# Notebook: a nanobody against a Fido domain-containing protein

The target is a Fido domain-containing protein from Alkalihalophilus.

Target sequence: MQVKEYKPSSYNLDAYPILFELENHMRDTIFLNKKYYDPKDIPHVMTFSMLYLQLQKQYSKGNRAFSHLMLAFIEKSLPIRNKVCHMEEITEDEFDTLELCLKLVRIGIKNRDYKFNK

Starting nanobody sequence: QVQLQESGGGLVQAGGSLRLSCAASGSGFSIKAAGWYRQAPGKQRELVAVINGKVTAYADSVKGRFTISRDNAKNTVYLQMDSLRPEDTAVYYCNAQDILRPELNYWGQGTQVTVSS

Co-folded model of the target and the binder:
């Protein structure tokens, strides 16, 4: 008698590395400029939603490390990240949203690095 | 070798329309996520529109006037630009990722769009 095997959908499987990279870029960006954060206000461990809220707070203070559109995609990614973390199957459109979010974030970081290096 | 070629730029009067095309050439390249960016003289390159599958998004400045679309059979991405304004004047660049190698990200050389008042 064989034990039943369970396999995640390819979208969920491929989503994890996207989310991993995205969260680390968000985390790095929060600490990029001391002008926009107070260490006393930042918890030692931050979830995706807490990272997003901190980025929104910095944006309202004038930080443009992430554009308005990039933050909108990070916000759209919140429920999708929660589905992945709860082992809920995501759709193709949800995966395409995550993939696009990471693409926008990568390009935004590259443009910021170019600007600072000049 | 993968090449992205923009076309459809030119001079147009304010209120007019243009359709930009970005054709991908090269064996084995299939467009996945793609976008249009623009750069006006003395300004930073800015995002205009993006598409991945059915998911699209637009910069606030072009929302409702520009439409991004794709034709997978022609391996081409389009930007329909309506109700053009002088502030839309810029060099427009397409950017695309390959479906099988999403780490590979390609830029075209750009096409000039000039909107006269």
């Amino acid at each position: 008698m064989q034990v039943k095997e369970y396999k995640p959908s390819s979208y969920n499987l491929d989503a994890y590395p996207i989310l991993f990279e995205l969260e680390n870029h968000m985390r790095d960006t929060i600490f990029l400029n001391k002008k926009y954060y107070d260490p006393k206000d930042i918890p030692h461990v931050m979830t995706f939603s807490m990272l997003y809220l901190q980025l929104q707070k910095q944006y309202s203070k004038g930080n443009r490390a992430f554009s308005h559109l990039m933050l909108a995609f990070i916000e759209k990614s919140l429920p999708i990240r929660n589905k992945v973390c709860h082992m809920e199957e995501i759709t193709e459109d949800e995966f395409d949203t995550l993939e696009l979010c990471l693409k926008l974030v990568r390009i935004g970081i590259k443009n910021r690095d170019y600007k600072f290096n000049k | 070798q993968v090449q992205l070629q923009e076309s459809g730029g030119g001079l147009v009067q304010a209120g007019g329309s243009l359709r930009l095309s970005c054709a991908a050439s090269g064996s084995g390249f299939s467009i996945k996520a793609a976008g249009w960016y623009r750069q006006a003289p003395g300004k930073q390159r800015e995002l205009v529109a993006v598409i991945n599958g059915k998911v699209t998004a637009y910069a606030d400045s072009v929302k409702g006037r520009f439409t991004i679309s794709r034709d997978n059979a022609k391996n081409t991405v389009y930007l329909q630009m309506d109700s053009l304004r002088p502030e839309d004047t810029a060099v427009y660049y397409c950017n695309a990722q390959d479906i099988l190698r999403p780490e590979l990200n390609y830029w075209g050389q750009g096409t000039q769009v000039t909107v006269s008042s």

Every structure and outcome below was computed, not measured, so real binding could turn out differently.

## The second and third loops, around Lys103 and Asp96

The first step combined V50N, N52M and N95F, and together they were predicted to make binding much weaker. The starting design therefore remained the parent. In CDR2, the second binding loop, Val50 had packed against the target's Leu100, while Asn52 had hydrogen-bonded to Glu99 and to the backbone of Asp96. In CDR3, the third loop, Asn95 had hydrogen-bonded to the target's Lys103. No trustworthy placement was predicted for the variant, so its new contacts can't be read. One likely reason is a mismatch of polarity: Asn50 put a polar group against a leucine, while Met52 and Phe95 put nonpolar ones where hydrogen bonds had been.

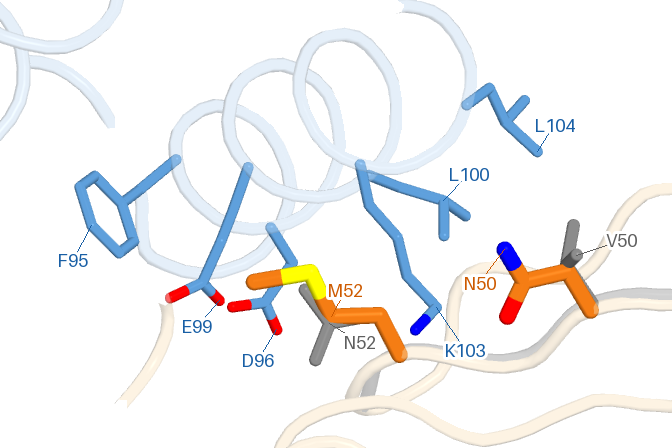
Close-up of V50N and N52M, laid onto the earlier design's pose, near the target's Asp96, Glu99, Leu100 and Lys103, with the old side chains in gray, the new ones in orange and the target's residues in blue. Dashes in these pictures mark polar contacts in a single prediction; the text follows the consensus of the predictions, so the two can differ.

The second step took two neighbors in CDR2, G53R and K54G. It yielded a binder that was expected to grip the target less firmly than the parent, a plain loss, and neither edit was kept. Gly53 had only brushed the target's Asp96, and Lys54 had lightly touched Asp93 and Asp96. Arg53 formed salt bridges with Glu92 and Asp96, yet the binder's Lys32, in CDR1, lost its own salt bridge with Asp96. Perhaps the new arginine merely competed for an acid already in use, though the contacts don't settle why the balance was negative.

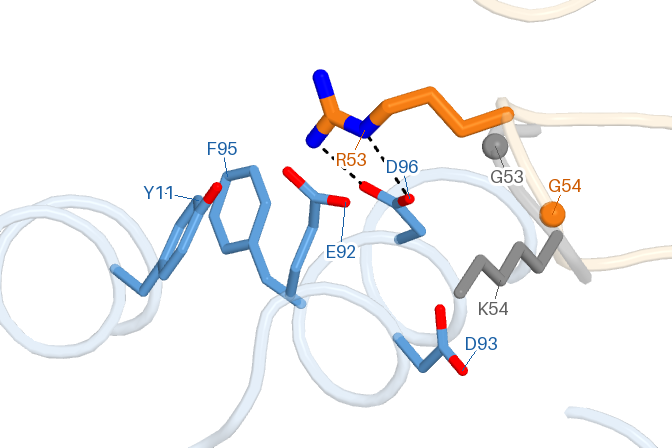
Close-up of G53R and K54G near the target's Glu92, Asp93 and Asp96.

The third step joined G53R to two CDR3 edits, N95R and N105I. Summary for G53R/N95R/N105I: a large predicted setback, with the parent unchanged. Asn95 and Asn105 had each hydrogen-bonded to the target's Lys103. The variant had no dependable pose, so what replaced those bonds is unknown. A plausible contributor is charge, since Arg95 would have brought a second positive group toward a lysine. The three edits can't be separated here.

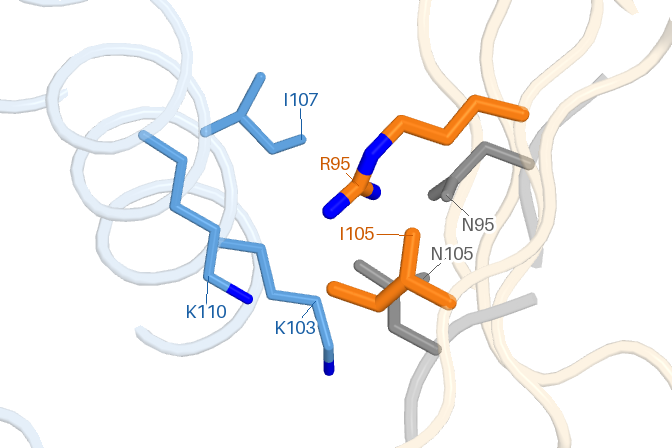
Close-up of N95R and N105I near the target's Lys103, Ile107 and Lys110.

The fourth step tried G53A, N95R, P102I and N105M. With all four in place, binding to the target was predicted to be far weaker than for the parent, which was retained. Pro102, in CDR3, had made only slight contact with the target's Glu99, and Gly53 had been just as marginal at Asp96. The larger stakes were again the hydrogen bonds from Asn95 and Asn105 to Lys103. Arg95 had the same likely charge conflict as before, and Met105 offered a nonpolar side chain in place of a polar one. The modelled placement was too uncertain to show more.

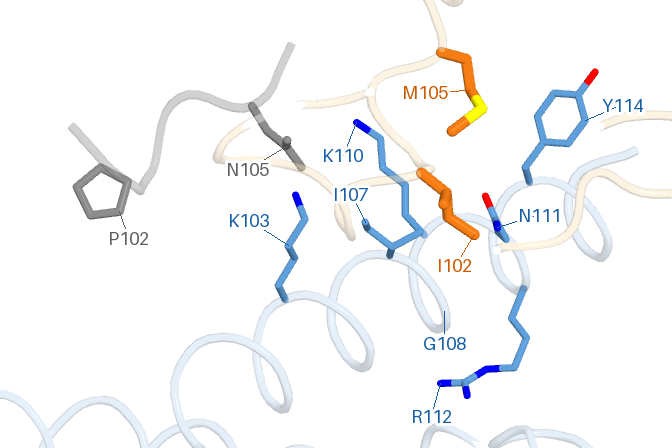
Close-up of P102I and N105M, laid onto the earlier design's pose, near the target's Lys103, Ile107 and Tyr114.

The fifth step spread its edits over all three loops: K32N, G53S, V55I and N105T. Introduced into this binder, they were a severe setback for predicted binding, and none went forward. Lys32 had bridged the target's Asp96 and Glu99, and Val55, in CDR2, had packed against Phe73, Asp93 and Asp96. Asn105 had held Lys103. The replacements were mostly modest in size or polarity, and with no reliable pose the contacts don't explain so large a drop.

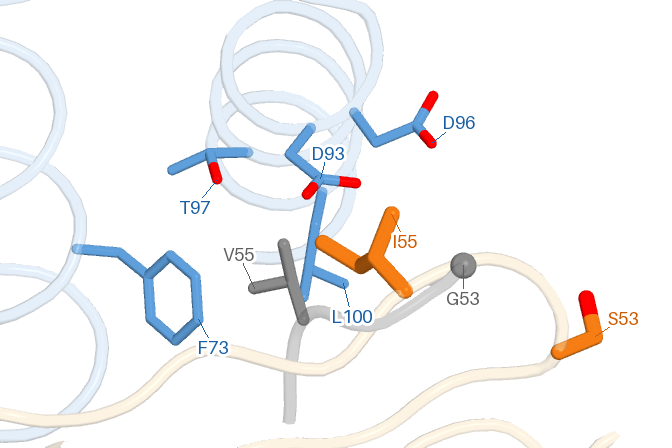
Close-up of G53S and V55I near the target's Phe73, Asp93, Asp96 and Leu100.

## The acidic edge at Asp93

The sixth step paired K32G in CDR1 with K54R in CDR2, and K32G/K54R was predicted to make binding stronger. Both edits were carried forward into a new parent. Gly32 had no steady contact, so the lysine's salt bridges with the target's Asp96 and Glu99 were gone. Asn105 also lost its hydrogen bond to Lys103. Against those losses, Arg54 formed a salt bridge with Asp93, where Lys54 had made only light contact. That opposite-charge pairing may have helped, but the two edits were not tested apart.

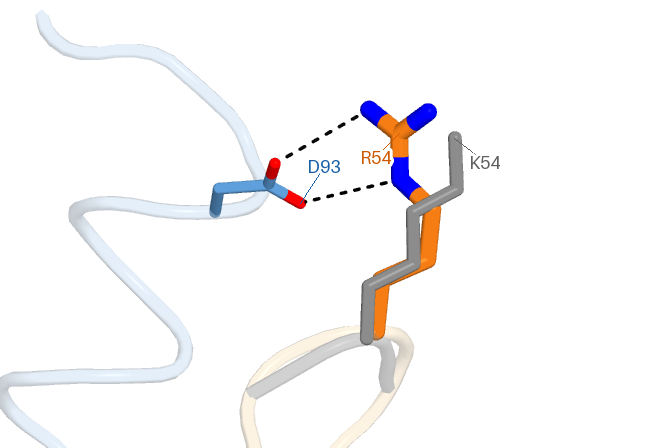
Close-up of K54R near the target's Asp93.

The seventh step tested R54D, V55A and A96Y. It yielded a binder expected to grip the target much less firmly than the parent, so the parent stood. Arg54 had been bridged to Asp93, Val55 had packed on Asp93 and the target's Leu100, and Ala96, in CDR3, had lightly touched Lys103. The variant's pose could not be trusted. Asp54 would have set one negative charge toward another, a probable part of the problem, while Ala55 offered less nonpolar surface than valine.

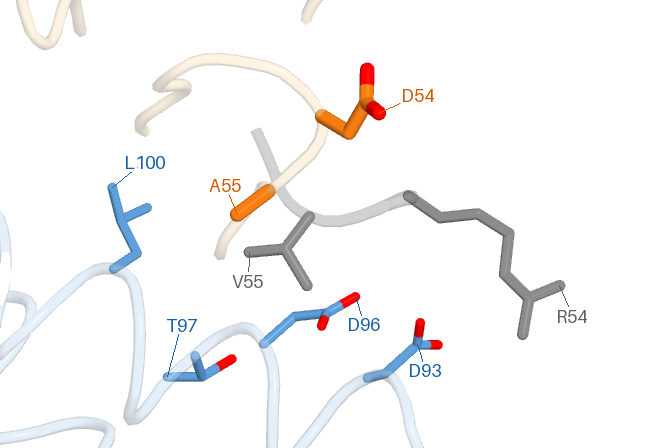
Close-up of R54D and V55A near the target's Asp93, Asp96, Thr97 and Leu100.

## The center of the interface

The eighth step brought together A33E in CDR1, G53N in CDR2 and A96D in CDR3. Summary for A33E/G53N/A96D: another large predicted setback, with nothing carried forward. Ala33 had packed against the target's Lys103, which Ala96 also grazed, and Gly53 had stayed at the margin of Asp96. Two new acids near a lysine might have looked favorable on charge alone. No credible pose emerged, and the earlier contacts don't explain the result.

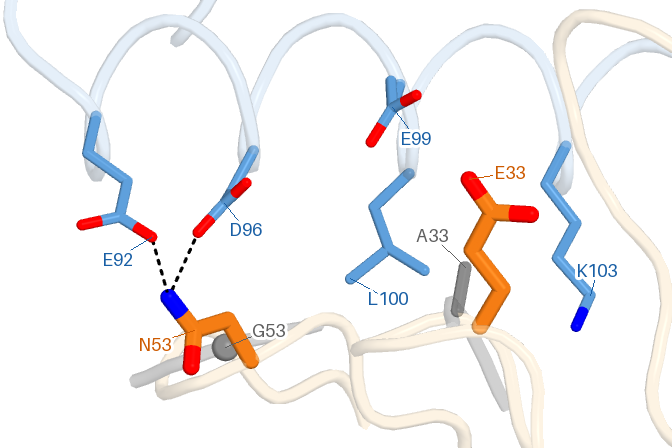
Close-up of A33E and G53N near the target's Glu92, Asp96, Glu99 and Lys103.

The ninth step changed V50I and I51L in CDR2 along with N95S and N105R in CDR3. With these in place, binding was predicted to be far weaker than for the parent, which stayed as it was. Val50 had packed on the target's Phe73 and Leu100, and Ile51 had just reached Leu100. Those two swaps kept the nonpolar character. In CDR3, Asn95 had still hydrogen-bonded to Lys103, while Asn105 now only skimmed it. Arg105 would have added positive charge near that lysine, a possible cause, but the variant had no clear pose to confirm it.

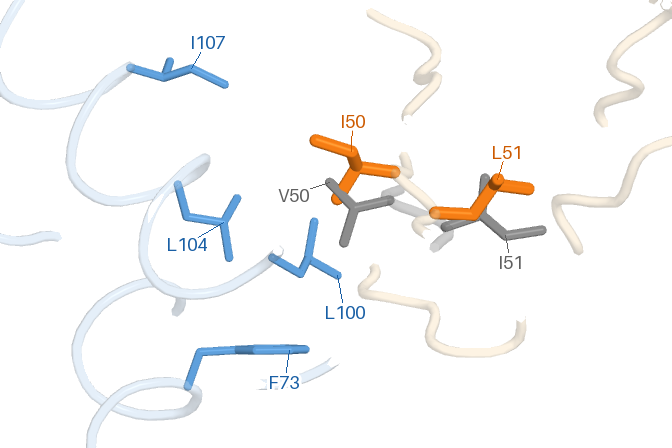
Close-up of V50I and I51L near the target's Phe73, Leu100, Leu104 and Ile107.

The tenth step was narrower, with N52M in CDR2 and N95W in CDR3. Introduced into this binder, the pair was a major setback for predicted binding, and the parent was kept. Asn52 had hydrogen-bonded to Glu99 and to the backbone of Asp96 while packing on Asp96 and Leu100, and Asn95 had hydrogen-bonded to Lys103. Met52 could not replace the polar contacts, and Trp95 was far bulkier than asparagine. Either could plausibly account for the loss, and no secure pose was available to divide the blame.

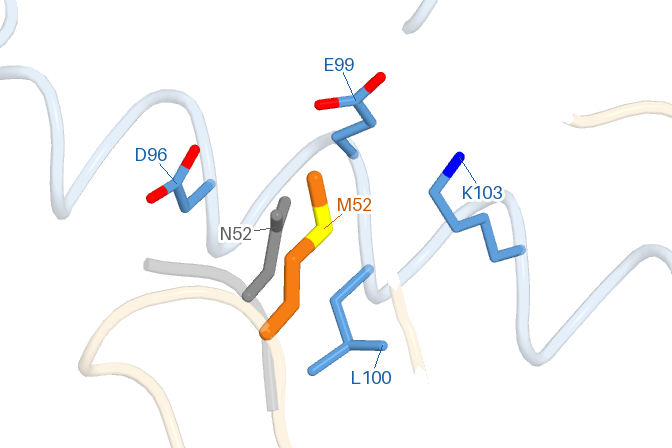
Close-up of N52M near the target's Asp96, Glu99, Leu100 and Lys103.

## The first loop and Glu92

The eleventh step combined I31K in CDR1, R54K in CDR2 and D98H in CDR3. I31K/R54K/D98H was predicted to make binding stronger, and all three became part of the parent. Ile31 had made no steady contact, whereas Lys31 formed a salt bridge with the target's Glu92. Lys54 gave up the arginine's bridge to Asp93, and neither Asp98 nor His98 held a steady contact. The pose also shifted: Val55 gained packing on Thr97, Ala57 on Leu69 and Ile99 on Glu99, while Leu47 lost Leu69 and Leu104 and Val50 lost Phe73. The new charge pair at Glu92 is a reasonable explanation, but the shift prevents a clean assignment.

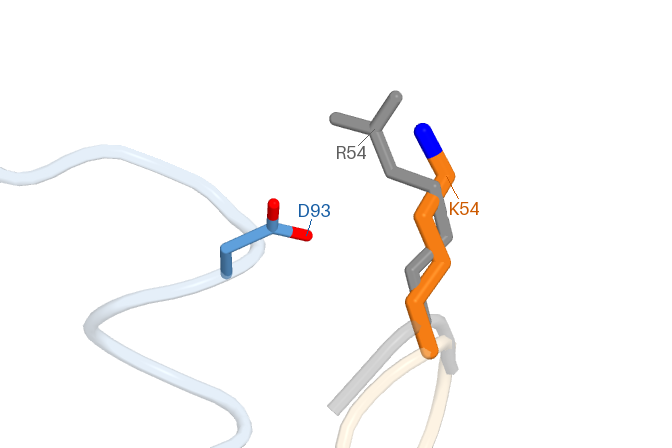
Close-up of R54K near the target's Asp93.

## The tip of the third loop

The twelfth step changed two CDR3 residues, L100Y and P102Y. It yielded a binder predicted to hold the target far less firmly than the parent, and neither tyrosine was kept. The binder's Leu100 had packed on the target's Asp14 and Ile18, and Pro102 had packed on Arg106. Tyr100 gained a hydrogen bond to Asp14 but lost Ile18, and Tyr102 had no steady contact. Gln97 also lost its hydrogen bond to Lys103. Leu47 and Val50 gained nonpolar packing, which evidently did not compensate. The bulkier, more polar tyrosine probably suited the spot beside Ile18 less well than leucine.

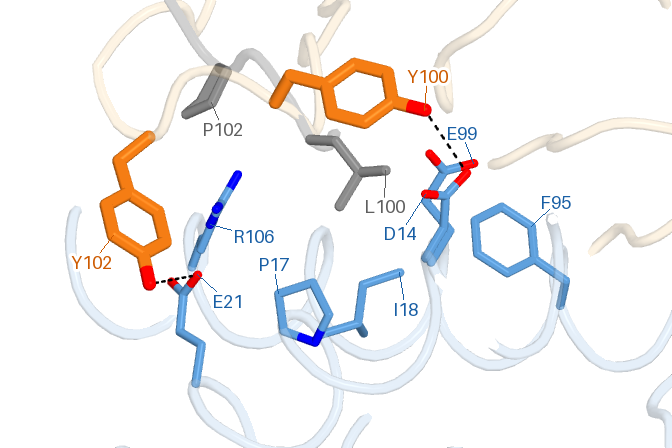
Close-up of L100Y and P102Y near the target's Asp14, Pro17, Ile18 and Arg106.

## The second loop and its flanks

The thirteenth step held N52D, K54L and Y58H in CDR2 and N95L in CDR3. Summary for N52D/K54L/Y58H/N95L: a steep predicted setback, leaving the parent in place. Asn52 and Asn95 had kept their hydrogen bonds, Lys54 had lightly touched Asp93 and Asp96, and Tyr58 had barely reached Leu69. Asp52 would have placed a negative charge near Asp96 and Glu99, so repulsion is a likely factor. Leu95 also lacked a polar group for Lys103. The variant's position on the target was too uncertain to check either idea.

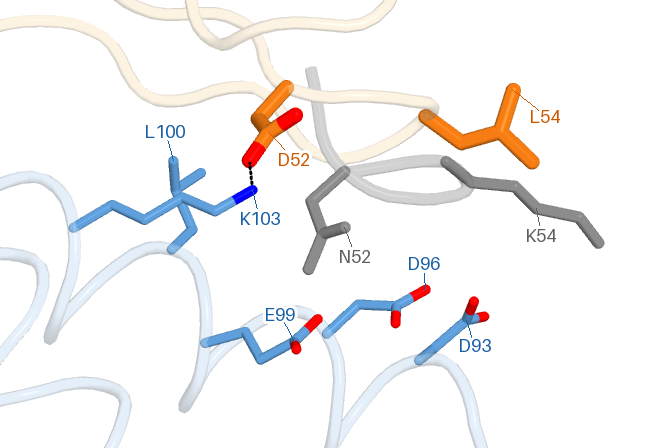
Close-up of N52D and K54L near the target's Asp93, Asp96, Glu99 and Lys103.

The fourteenth step grouped K31V, V50L, A57V and I99R. With them in place, binding was predicted to be much weaker than for the parent, and all four were dropped. Val31 lost the salt bridge with Glu92. Ile99, in CDR3, had packed on Glu99, Leu102 and Lys103, with its backbone hydrogen-bonded to Arg106; Arg99 kept no steady contact. Leu50 and Val57 gained packing on Leu104 and Leu100 respectively. The pose shifted, however, and the binder's Leu100 lost Asp14 and Ile18. Placing Arg99 near Lys103 and Arg106 probably hurt through like charge, though its share can't be isolated.

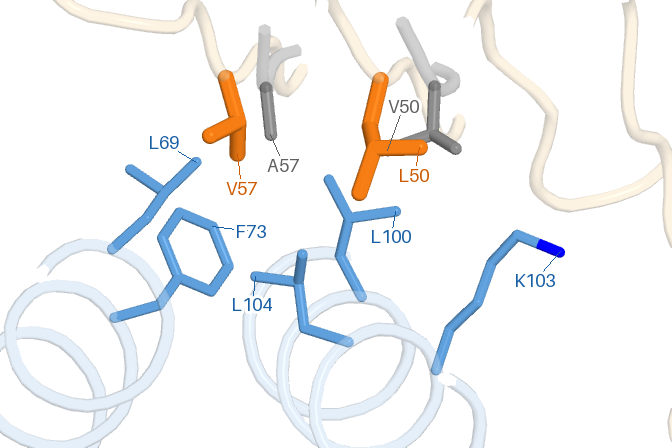
Close-up of V50L and A57V near the target's Leu69, Phe73, Leu100 and Leu104.

The fifteenth step returned to V50L, now with G32L, A33V and K54P. Introduced into this binder, the set was a clear improvement for predicted binding, and all four edits entered the parent. Leu50 packed on the target's Leu100, Lys103 and Leu104, where Val50 had reached only Leu100. Pro54 packed on Asp93, which Lys54 had merely touched. Leu32 made no steady contact, and Val33 contacted Lys103 more lightly than alanine had. Elsewhere, Leu47 gained Ile107 and the binder's Leu100 gained Pro17. Leucine's larger nonpolar surface at position 50 plausibly helped, within a set that was never split.

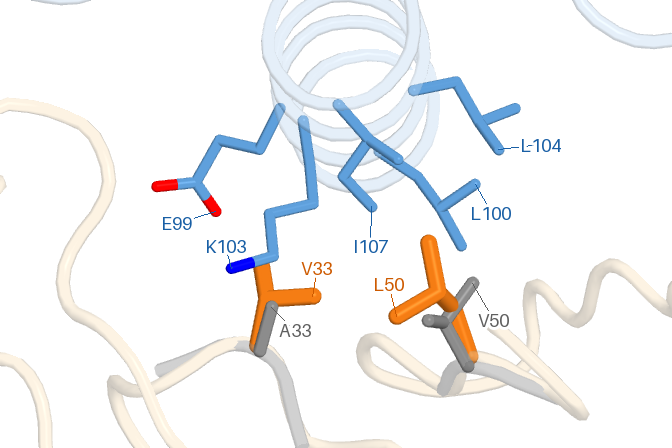
Close-up of A33V and V50L near the target's Glu99, Leu100, Lys103 and Leu104.

The sixteenth step tried L50H and N52L in CDR2 with L100I in CDR3. L50H/N52L/L100I was predicted to make binding far weaker, so the parent was unchanged. Leu50 had its broad nonpolar packing, Asn52 its hydrogen bonds to Glu99 and the Asp96 backbone, and the binder's Leu100 its contacts with Asp14, Pro17 and Ile18. The likeliest reason is reversed polarity, with histidine put among nonpolar contacts and leucine where hydrogen bonds had been. No firm pose was available to test that.

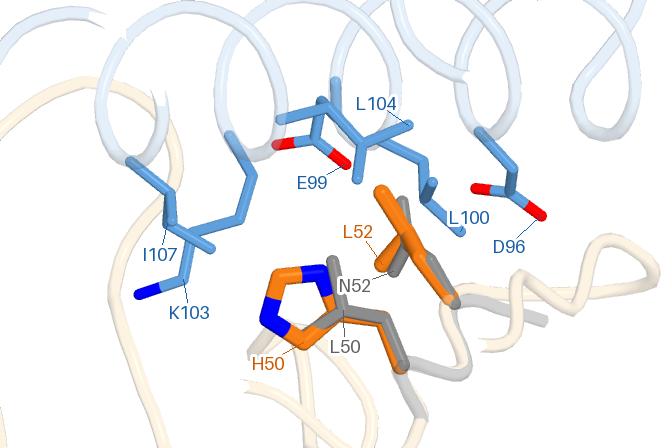
Close-up of L50H and N52L, laid onto the earlier design's pose, near the target's Asp96, Glu99, Leu100 and Leu104.

The best design overall was therefore the parent formed at the fifteenth step, predicted to bind far better than the starting nanobody. It differed from the start by I31K, K32L, A33V, V50L, K54P and D98H.

Final nanobody sequence: QVQLQESGGGLVQAGGSLRLSCAASGSGFSKLVAGWYRQAPGKQRELVALINGPVTAYADSVKGRFTISRDNAKNTVYLQMDSLRPEDTAVYYCNAQHILRPELNYWGQGTQVTVSS

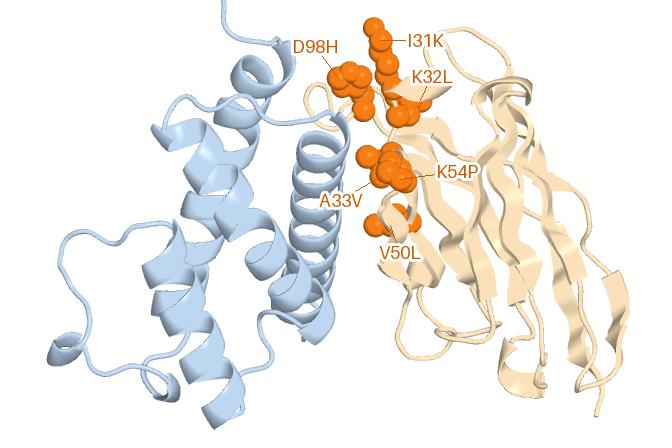
The whole final complex, with the target in pale blue, the binder in pale orange and the side chains that differ from the start as orange spheres.

## What this target wants from a binder

The predictions favor a polar anchor in CDR2 and another in CDR3. Asn52 served Glu99 and the Asp96 backbone, and Asn95 served Lys103. Every replacement tried at either position fell in a strongly weakened set, though always with other edits. Asn105 looked less essential, since its hydrogen bond was lost in a step that improved.

Around these anchors, nonpolar side chains are favored. Leu50 suited Leu100 and Leu104, although it also appeared in one losing set. Val55 and Ala57 covered Phe73 and its neighbors, while Ile99 and Leu100 of CDR3 covered Leu102 and the Pro17 and Ile18 patch. Changes at these four positions appeared only in losing sets.

At the edge, Lys31 is favored opposite Glu92. Position 54 was more tolerant: arginine, lysine and proline all occurred in improving sets, so a salt bridge to Asp93 was not required. Position 32 needed no direct contact.

The predictions advise against acids facing Asp93, Asp96 or Glu99, and against extra positive charge near Lys103. They also give no support for replacing Gly53. Arginine there gained two salt bridges and still lost ground, a reminder that added contacts alone don't ensure a better predicted binder.